The surface this antibody covered was a patchwork of acidic side chains, exposed backbone and small hydrophobic spots, running over strands and loops and out to the end of the chain. It belonged to a bacterial lipoyl-binding domain-containing protein, and the binder was an Fv, a pair of heavy and light variable domains. All structures and outcomes here are computational predictions, and none has been measured by experiment.

The target was: MGKIEIYLPAMGEGVIEATITKWLVSEGGEVEEDEPVVEVATDKVDTEIPAPASGILKNIAFGEGEVPKVGDILAYIESDAIEKS

The starting antibody was: VH: DVQLQESGPSLVKPSQTLSLTCSVTGDSSSRRFRSWIRKFPGNRLEYMGYVNPKGEPIYNPSLKSRISITRDTSKNQYYLDLNSVTTEDTATYYCANHPPTYWGQGTLVTVSA VL: DIVLTQSPATLSVTPGNSVSLSCRASQSVFGYLHWYQQKSHESPRLLIKYATIRESGIPSRFRGRGRGTRFRLSINSVETEDFGMYFCQQSFSEPLTFGGGTKLEIK

Predicted starting complex, target first:
């Protein structure tokens, strides 16, 4: 069983954090690669963060209304199909 | 399974608008990110921008004054417009998902008088 | 913009030998670094996603490692179909950027 981190990416020049506005997938929910998993808002743009792989969303670290910083881990995707090289 | 196909003119004159269409088959979801990428002669790749699932575009700042990316969800099509082209815009243009894990076949657009 | 510097620019190898390609980022991209192969007249093909995860259908001789600013793609026992261009690409910071590429060619 492999894991991959979902980080809060830098969504534009000067963006250092984002507010979690809505988790589109619940803890333990199945996701497909590229499916949006969480909506975030910044002072520049509101957007969604896609799943990096198919699998199960686990270990949500920030709930709705919380404000992670760029580079924080938001959650993980776990899957038997994740093959680390 | 999912296929992305670029279409549009292969020759555009300087100062005109380059317009391309990306048609998507094998994926009926409108909740996808789609992006445009181009490859210049000499193997340099440039990420041009994308649209998010809400249809909002995010552009490479180097192109922001000239680029427009839009979509028509009923046709599952994505559009690229690049205004005021010069010969330096000659490239192979690709549509892809975002981040670009799978790509269309690409279409060469030559900008020449 | 995050600059990705790939080295070497060209790598000549005899089939059967192993190679390692380098990608260095100007600032941390954490694990959000991807590797593509592009052969003549073809679209880029994803090999490794998120630094270390092999894409489905990619032979096990392709391996990725790294995190932060330093990344490597290894190809063990290069086969004749492996010749072509290799690009790294980061998806951590907008705008997304590509490396300049490494050409893998027959020695």
């Amino acid at each position: 069983m492999g894991k991959i981190e979902i980080y809060l990416p830098a969504m534009g020049e000067g963006v250092i954090e984002a507010t979690i506005t809505k988790w589109l997938v619940s803890e333990g929910g199945e996701v497909e690669e590229d499916e949006p998993v969480v909506e975030v808002a910044t002072d520049k743009v509101d957007t969604e963060i896609p799943a990096p792989a198919s699998g199960i969303l686990k270990n949500i670290a920030f709930g709705e209304g919380e404000v992670p910083k760029v580079g924080d881990i938001l959650a993980y995707i776990e899957s038997d199909a994740i093959e680390k090289s | 399974d999912v296929q992305l196909q670029e279409s549009g003119p292969s020759l555009v004159k300087p100062s005109q608008t380059l317009s391309l269409t990306c048609s998507v088959t094998g994926d009926s979801s409108s909740r996808r990110f789609r992006s445009w990428i181009r490859k210049f002669p000499g193997n340099r790749l440039e990420y041009m921008g994308y649209v998010n699932p809400k249809g909002e575009p995010i552009y490479n700042p180097s192109l922001k004054s000239r680029i427009s990316i839009t979509r028509d969800t009923s046709k599952n099509q994505y559009y690229l417009d690049l205004n005021s082209v010069t010969t330096e815009d000659t490239a192979t243009y690709y549509c892809a998902n975002h981040p670009p894990t799978y790509w269309g076949q690409g279409t060469l657009v030559t900008v020449s008088a | 913009d995050i600059v990705l510097t790939q080295s070497p620019a060209t790598l000549s190898v005899t089939p059967g030998n192993s190679v390692s390609l380098s990608c260095r980022a100007s600032q941390s991209v954490f694990g959000y670094l991807h590797w593509y192969q592009q052969k003549s007249h073809e679209s880029p093909r994803l090999l490794i996603k998120y630094a270390t995860i092999r894409e489905s259908g990619i032979p096990s001789r392709f391996r990725g490692r790294g995190r932060g600013t330093r990344f490597r793609l290894s190809i063990n026992s290069v086969e004749t179909e492996d010749f072509g261009m290799y690009f790294c690409q980061q998806s951590f910071s907008e705008p997304l950027t590509f490396g300049g590429g490494t050409k893998l060619e027959i020695k």

Numbering runs sequentially along each chain, with no antibody scheme. Residues marked heavy or light are the binder's, and all others are the target's. Each mutant was built on the best design so far, the baseline, and compared with it.

We begin with heavy R31S, heavy F33L and light F92I, made together. In CDR-H1, heavy Arg31 had grazed the target's Leu24, Glu35 and Pro36, and heavy Phe33 had lain against Glu48 and Pro50. Light Phe92, in CDR-L3, had covered Pro9, Val70 and Gly71, with a backbone hydrogen bond to Ala10. The mutant's affinity was estimated to be lower than the baseline's. It could not be placed reliably on the target. Losing flat aromatic surfaces may have mattered, but no single edit could be blamed.

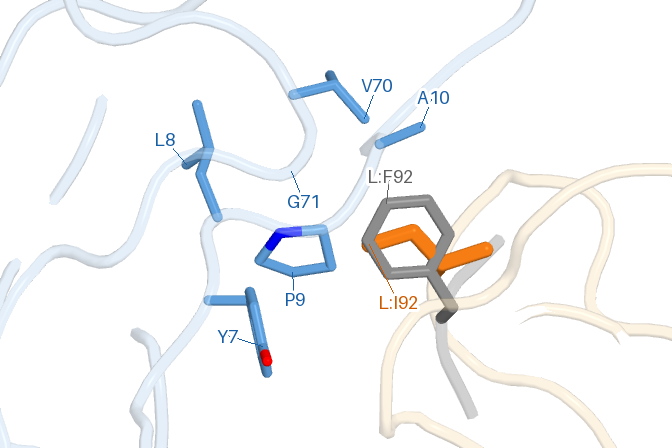
Light F92I near Pro9, Ala10, Val70 and Gly71, with the old side chain gray, the new one orange and target residues blue. These views use one predicted model apiece and draw its polar contacts as dashes; a bond that most other predictions lack is treated as absent in the text.

Next came light G31L, Y32E and F92Y. In CDR-L1, light Gly31 had brushed the target's Tyr7, while light Tyr32 had rested on it and hydrogen-bonded to its backbone. Light Phe92 had sat on the Pro9 patch. The predicted binding outlook was strongly negative. No dependable pose emerged. Trading a ring for a carboxylate on an acidic target was one plausible cause, though added bulk at the other positions could have contributed.

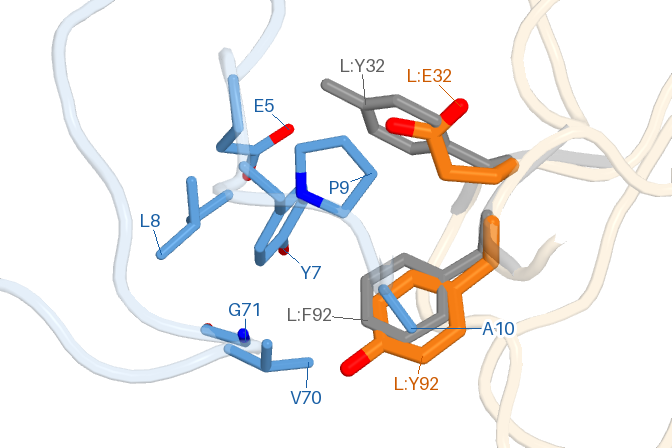
Light F92Y and Y32E, laid onto the earlier pose, near Glu5, Tyr7, Pro9 and Val70.

Heavy P53F replaced a CDR-H2 proline that had nestled against the target's Pro36 and Glu48. It yielded a binder predicted to grip less firmly than the baseline. Its placement was uncertain. Proline is compact and restrains the backbone, so phenylalanine may have crowded the site or loosened the loop.

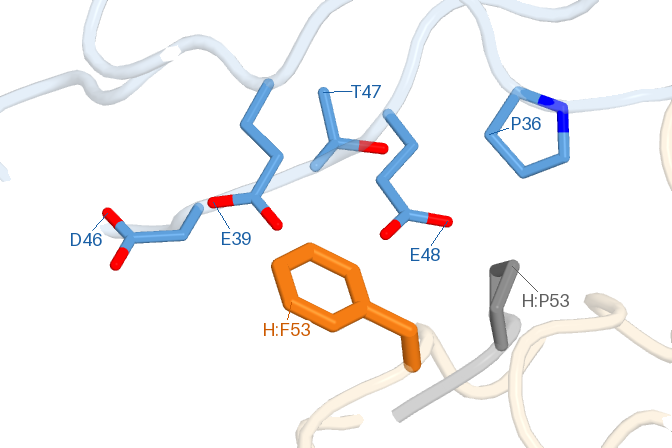
Heavy P53F near Pro36, Thr47 and Glu48.

Heavy R31K was paired with light F30Y. The arginine had skimmed the target's Leu24, Glu35 and Pro36, and the CDR-L1 phenylalanine had leaned on Tyr7 and Gly71. The modeled outcome was a less stable complex. With no trustworthy pose, the contacts could not explain why two such conservative edits fared poorly.

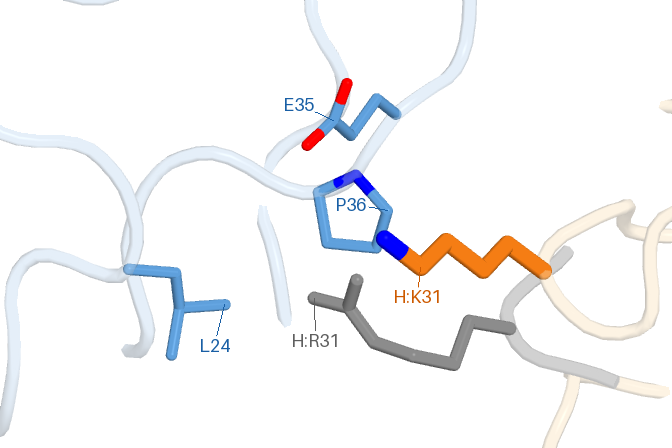
Heavy R31K near Leu24, Glu35 and Pro36.

Light T52D and R54L lay in CDR-L2, beside the target's tail. Light Thr52 had made backbone hydrogen bonds with Ser85, and light Arg54 one with Glu83. Set against the baseline, the mutant's predicted binding was about the same. The backbone bonds survived, the aspartate formed a salt bridge with Lys84, and light Glu55 no longer sat close to the like-charged Glu33. Those apparent gains did not tip the balance, and the starting design remained the baseline.

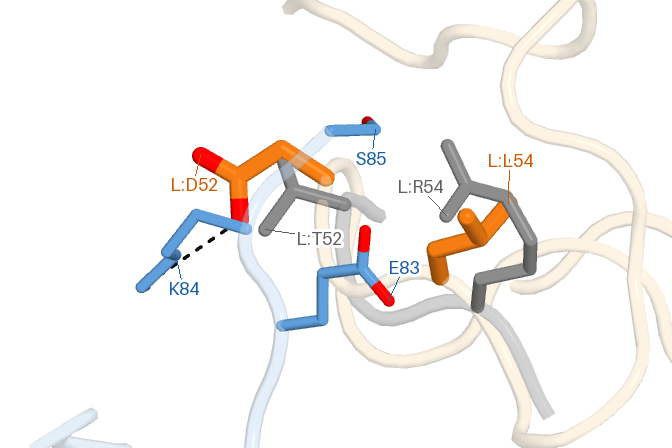
Light T52D and R54L near Glu83, Lys84 and Ser85.

Heavy F33I came with light T52V, changing the ring over the target's Glu48 and Pro50 and the threonine whose backbone had held Ser85. Affinity was estimated to fall below the baseline's. The model settled on no clear pose. A branched side chain may cover that patch less well than a ring, although the valine's share was unknown.

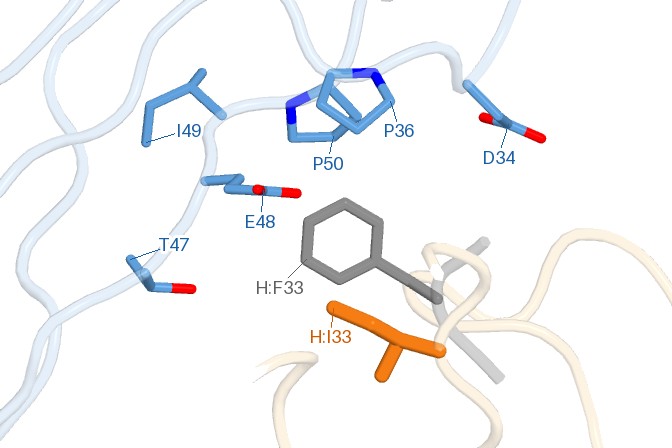
Heavy F33I near Pro36, Glu48 and Pro50.

Heavy N52Q was combined with light T52S. Heavy Asn52, in CDR-H2, had hydrogen-bonded to the target's Thr47, and light Thr52 to Ser85. The predicted outlook for binding was strongly positive, and this mutant became the baseline. The glutamine lay along Thr47 and bonded to the backbone of Asp46 and Glu48, while the serine only brushed the tail. Heavy Phe33 gained contact with Pro36, and heavy Lys54 with Asp46 and Glu48. Glutamine's extra methylene may have brought its amide within reach of the backbone, but this mutant alone could not separate the edits.

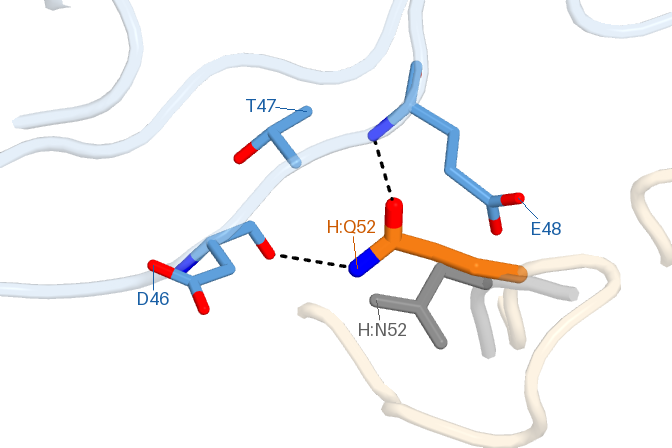
Heavy N52Q near Asp46, Thr47 and Glu48.

Light P95F changed a CDR-L3 proline that had made no lasting contact with the target. The resulting binder was predicted to grip much more firmly, and the edit was carried forward. The new ring settled on Met11 and Gly12. Light Phe92 added packing against Ala10 and light Glu94 bonded to Thr47, though heavy Lys54 came off Asp46 and light Tyr32 lost its bond to the Tyr7 backbone. The ring probably buried hydrophobic surface that had gone unused, and removing proline may also have let the loop adjust.

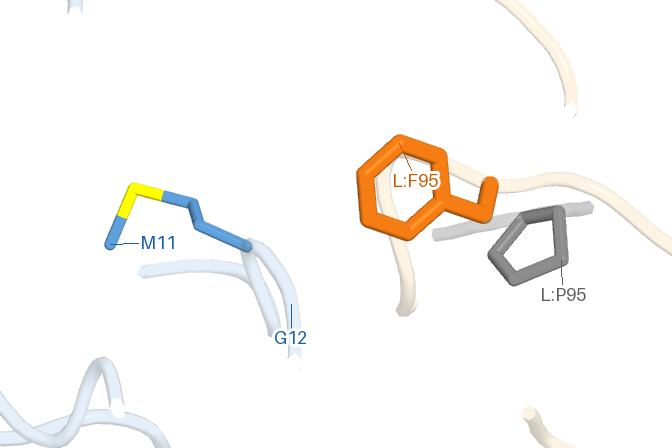
Light P95F near Met11 and Gly12.

Heavy H98K and light F92H followed. Heavy His98, in CDR-H3, had lightly touched the target's Asp34, and light Phe92 by now spanned Tyr7, Pro9, Ala10, Val70 and Gly71. In the prediction, the pair greatly destabilized the complex. No convincing pose remained. A smaller, polar ring may suit that largely nonpolar patch poorly, but the lysine could also have been responsible.

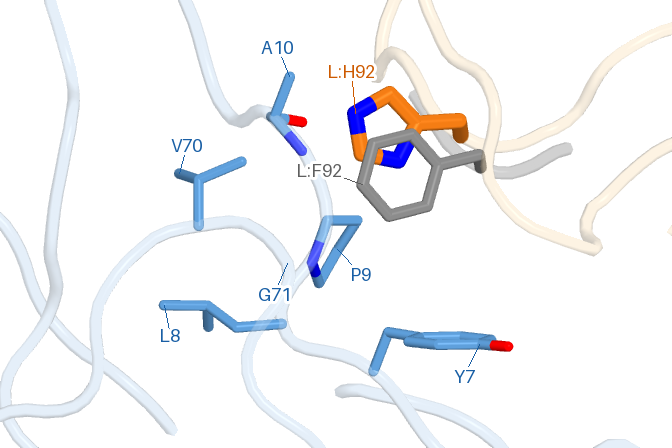
Light F92H near Tyr7, Pro9, Ala10, Val70 and Gly71.

Light F30I, on its own, replaced the ring that had rested on the target's Tyr7 and Gly71. Against the baseline, its computed binding was far inferior. Isoleucine kept Tyr7 but lost Gly71. Light Phe92 slipped off Tyr7, light Phe95 left Met11, and light Arg67 lost its salt bridge to Glu5. A new bridge from heavy Lys54 to Glu39 and a restored bond from light Tyr32 to Tyr7 did not compensate. The phenyl ring seemed to have supported its neighbors' packing as well as its own.

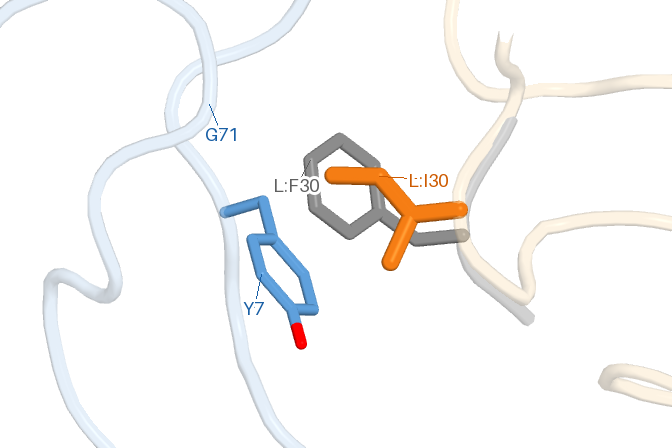
Light F30I near Tyr7 and Gly71.

Heavy Q52N shortened the glutamine that had bonded to the target's backbone at Asp46 and Glu48. The mutant's affinity was estimated to be far below the baseline's. Its pose was unresolved, but the lone reversal pointed to glutamine as the source of the earlier gain, presumably through its reach.

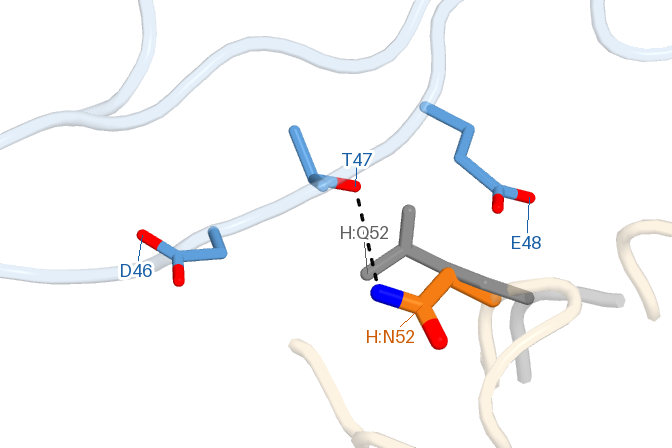
Heavy Q52N near Asp46, Thr47 and Glu48.

Back in CDR-L2, light S52D joined light I53V. The serine had grazed the target's Glu83 and Ser85, and the isoleucine had pressed on Ile82. The predicted binding outlook was neutral, so neither was kept. Aspartate paired with Lys84 and made backbone bonds to Ser85, valine met Ile4, Ile82 and Lys84, and light Arg54 regained its backbone bond to Glu83. Contacts with an exposed, probably mobile tail may simply be worth little.

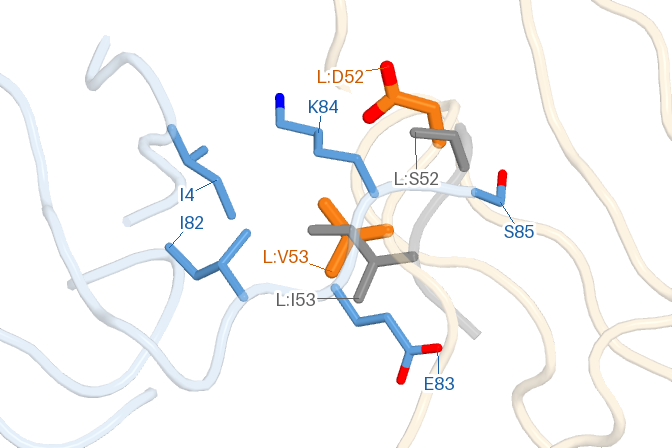
Light S52D and I53V near Ile4, Ile82, Lys84 and Ser85.

Light S52T put threonine back where serine had made glancing contact with the target's Glu83 and Ser85. It gave a binder expected to grip about as firmly as the baseline, which stayed in place. Backbone bonds to Ser85 returned without evident benefit, suggesting that serine had contributed little to the earlier gain.

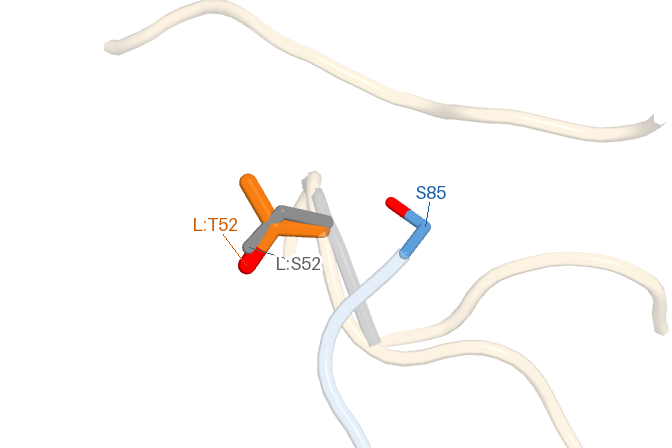
Light S52T near Ser85.

Heavy Q52N was then combined with light S52D, altering both the glutamine on the target's Asp46 and Glu48 backbone and the serine beside its tail. The computed outcome was a much less stable complex. Asparagine only skimmed Asp46 and Thr47. Heavy Lys54 lost its bond to Glu48, light Glu94 its bond to Thr47, and light Phe95 its contact with Met11. The aspartate again bridged to Lys84, and hydrogen bonds formed to Asp34, Tyr7 and the tail, but these apparently could not replace the glutamine.

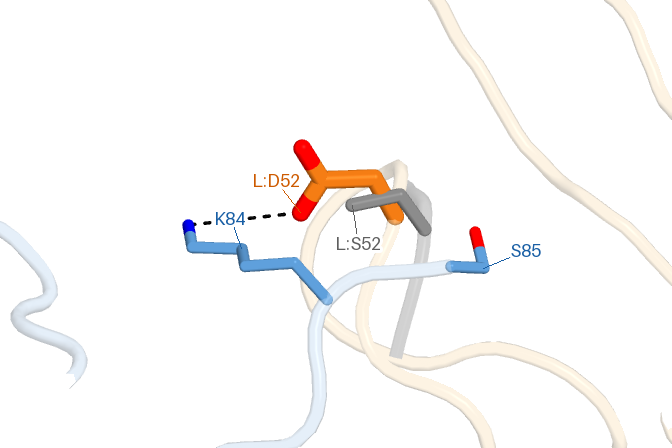
Light S52D near Lys84 and Ser85.

Light F30L and Y32E removed the CDR-L1 rings that had flanked the target's Tyr7. Light Phe30 had also touched Gly71, and light Tyr32 had bonded to the backbone of Glu5. Compared with the baseline, predicted binding was far inferior. The mutant could not be positioned with any certainty. Lost aromatic packing and a negative charge near Glu5 were both plausible reasons.

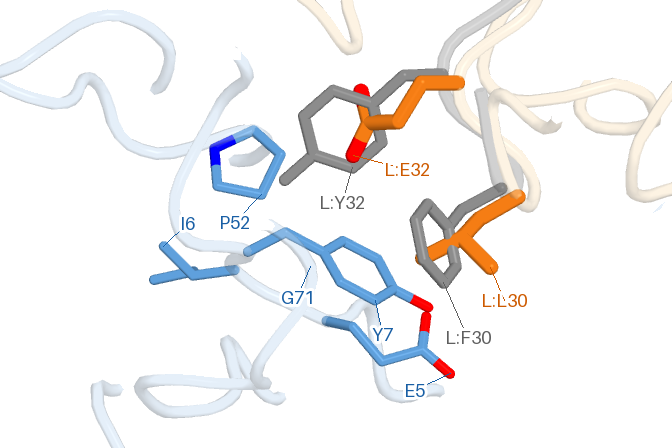
Light Y32E and F30L, laid onto the earlier pose, near Glu5, Tyr7 and Gly71.

Heavy P99S and T101I, in CDR-H3, came with light G31D. Heavy Pro99 had brushed the target's Asp34, heavy Thr101 had brushed Glu33 and Asp34, and light Gly31 had no steady partner. Affinity was estimated to be higher than the baseline's, and all three edits were kept. The new side chains explained little: serine grazed Asp34, isoleucine made no stable contact, and aspartate sat near the like-charged Glu5, which lost its bridge to light Arg67. However, heavy Asn97 and the heavy His98 backbone gained bonds to Asp34, and heavy Pro100 settled against Glu33. CDR-H3 may have reseated itself, though no edit was isolated.

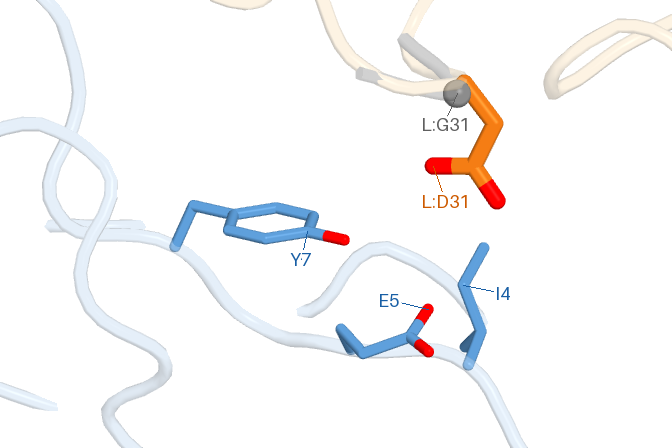
Light G31D near Ile4, Glu5 and Tyr7.

Light Y50L replaced a CDR-L2 tyrosine that had lain on the target's Ile4 and Pro52 and hydrogen-bonded to the Pro52 backbone. The predicted outlook was strongly negative. No reliable pose was found. Leucine is hydrophobic, but it probably could not stand in for the broad ring and its hydroxyl.

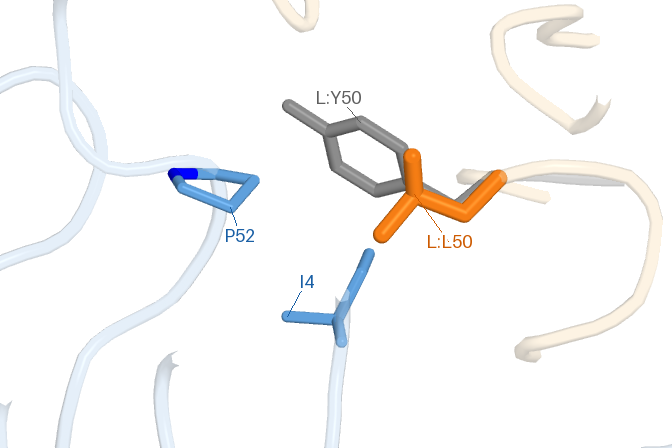
Light Y50L, laid onto the earlier pose, near Ile4 and Pro52.

The best design overall therefore carried heavy N52Q, P99S and T101I with light G31D, T52S and P95F. Its interface was modeled with confidence, and it was predicted to bind far better than the start.

Its sequence was: VH: DVQLQESGPSLVKPSQTLSLTCSVTGDSSSRRFRSWIRKFPGNRLEYMGYVQPKGEPIYNPSLKSRISITRDTSKNQYYLDLNSVTTEDTATYYCANHSPIYWGQGTLVTVSA VL: DIVLTQSPATLSVTPGNSVSLSCRASQSVFDYLHWYQQKSHESPRLLIKYASIRESGIPSRFRGRGRGTRFRLSINSVETEDFGMYFCQQSFSEFLTFGGGTKLEIK

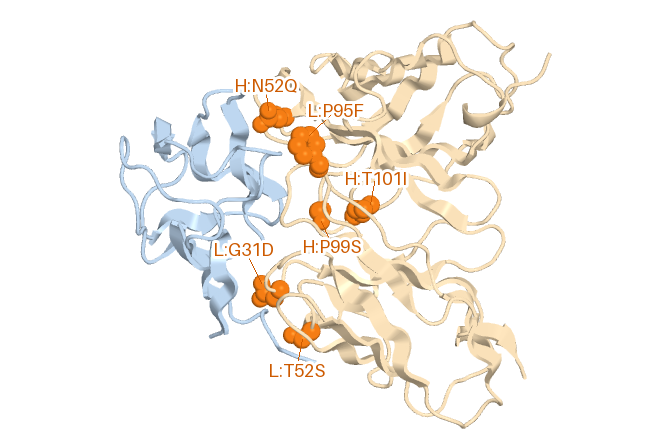
The whole final complex, with the target pale blue, the binder pale orange and side chains that differ from the start as orange spheres.

So what did this target want? The predictions favored aromatic rings over its small hydrophobic patches: light Phe30 on Tyr7 and Gly71, light Tyr50 on Ile4 and Pro52, and light Phe95 by the Met11 and Gly12 loop. Light Tyr32, light Phe92 and heavy Phe33 fit the same pattern, though they were only changed alongside other edits. At heavy 52 the predictions favored glutamine, long enough to reach the backbone of Asp46 and Glu48, with a compact proline beside it at heavy 53.

Around the acidic Glu32, Glu33 and Asp34, the best model placed positive charges at heavy Arg32 and light Lys49, and hydrogen-bond donors in CDR-H3, notably heavy Asn97 and His98. The predictions argued against swapping the interface rings for aliphatic or charged side chains, shortening the glutamine, or putting a bulky ring at heavy 53. Extra contacts with the target's tail brought no predicted advantage, and serine, threonine and aspartate all appeared acceptable at light 52.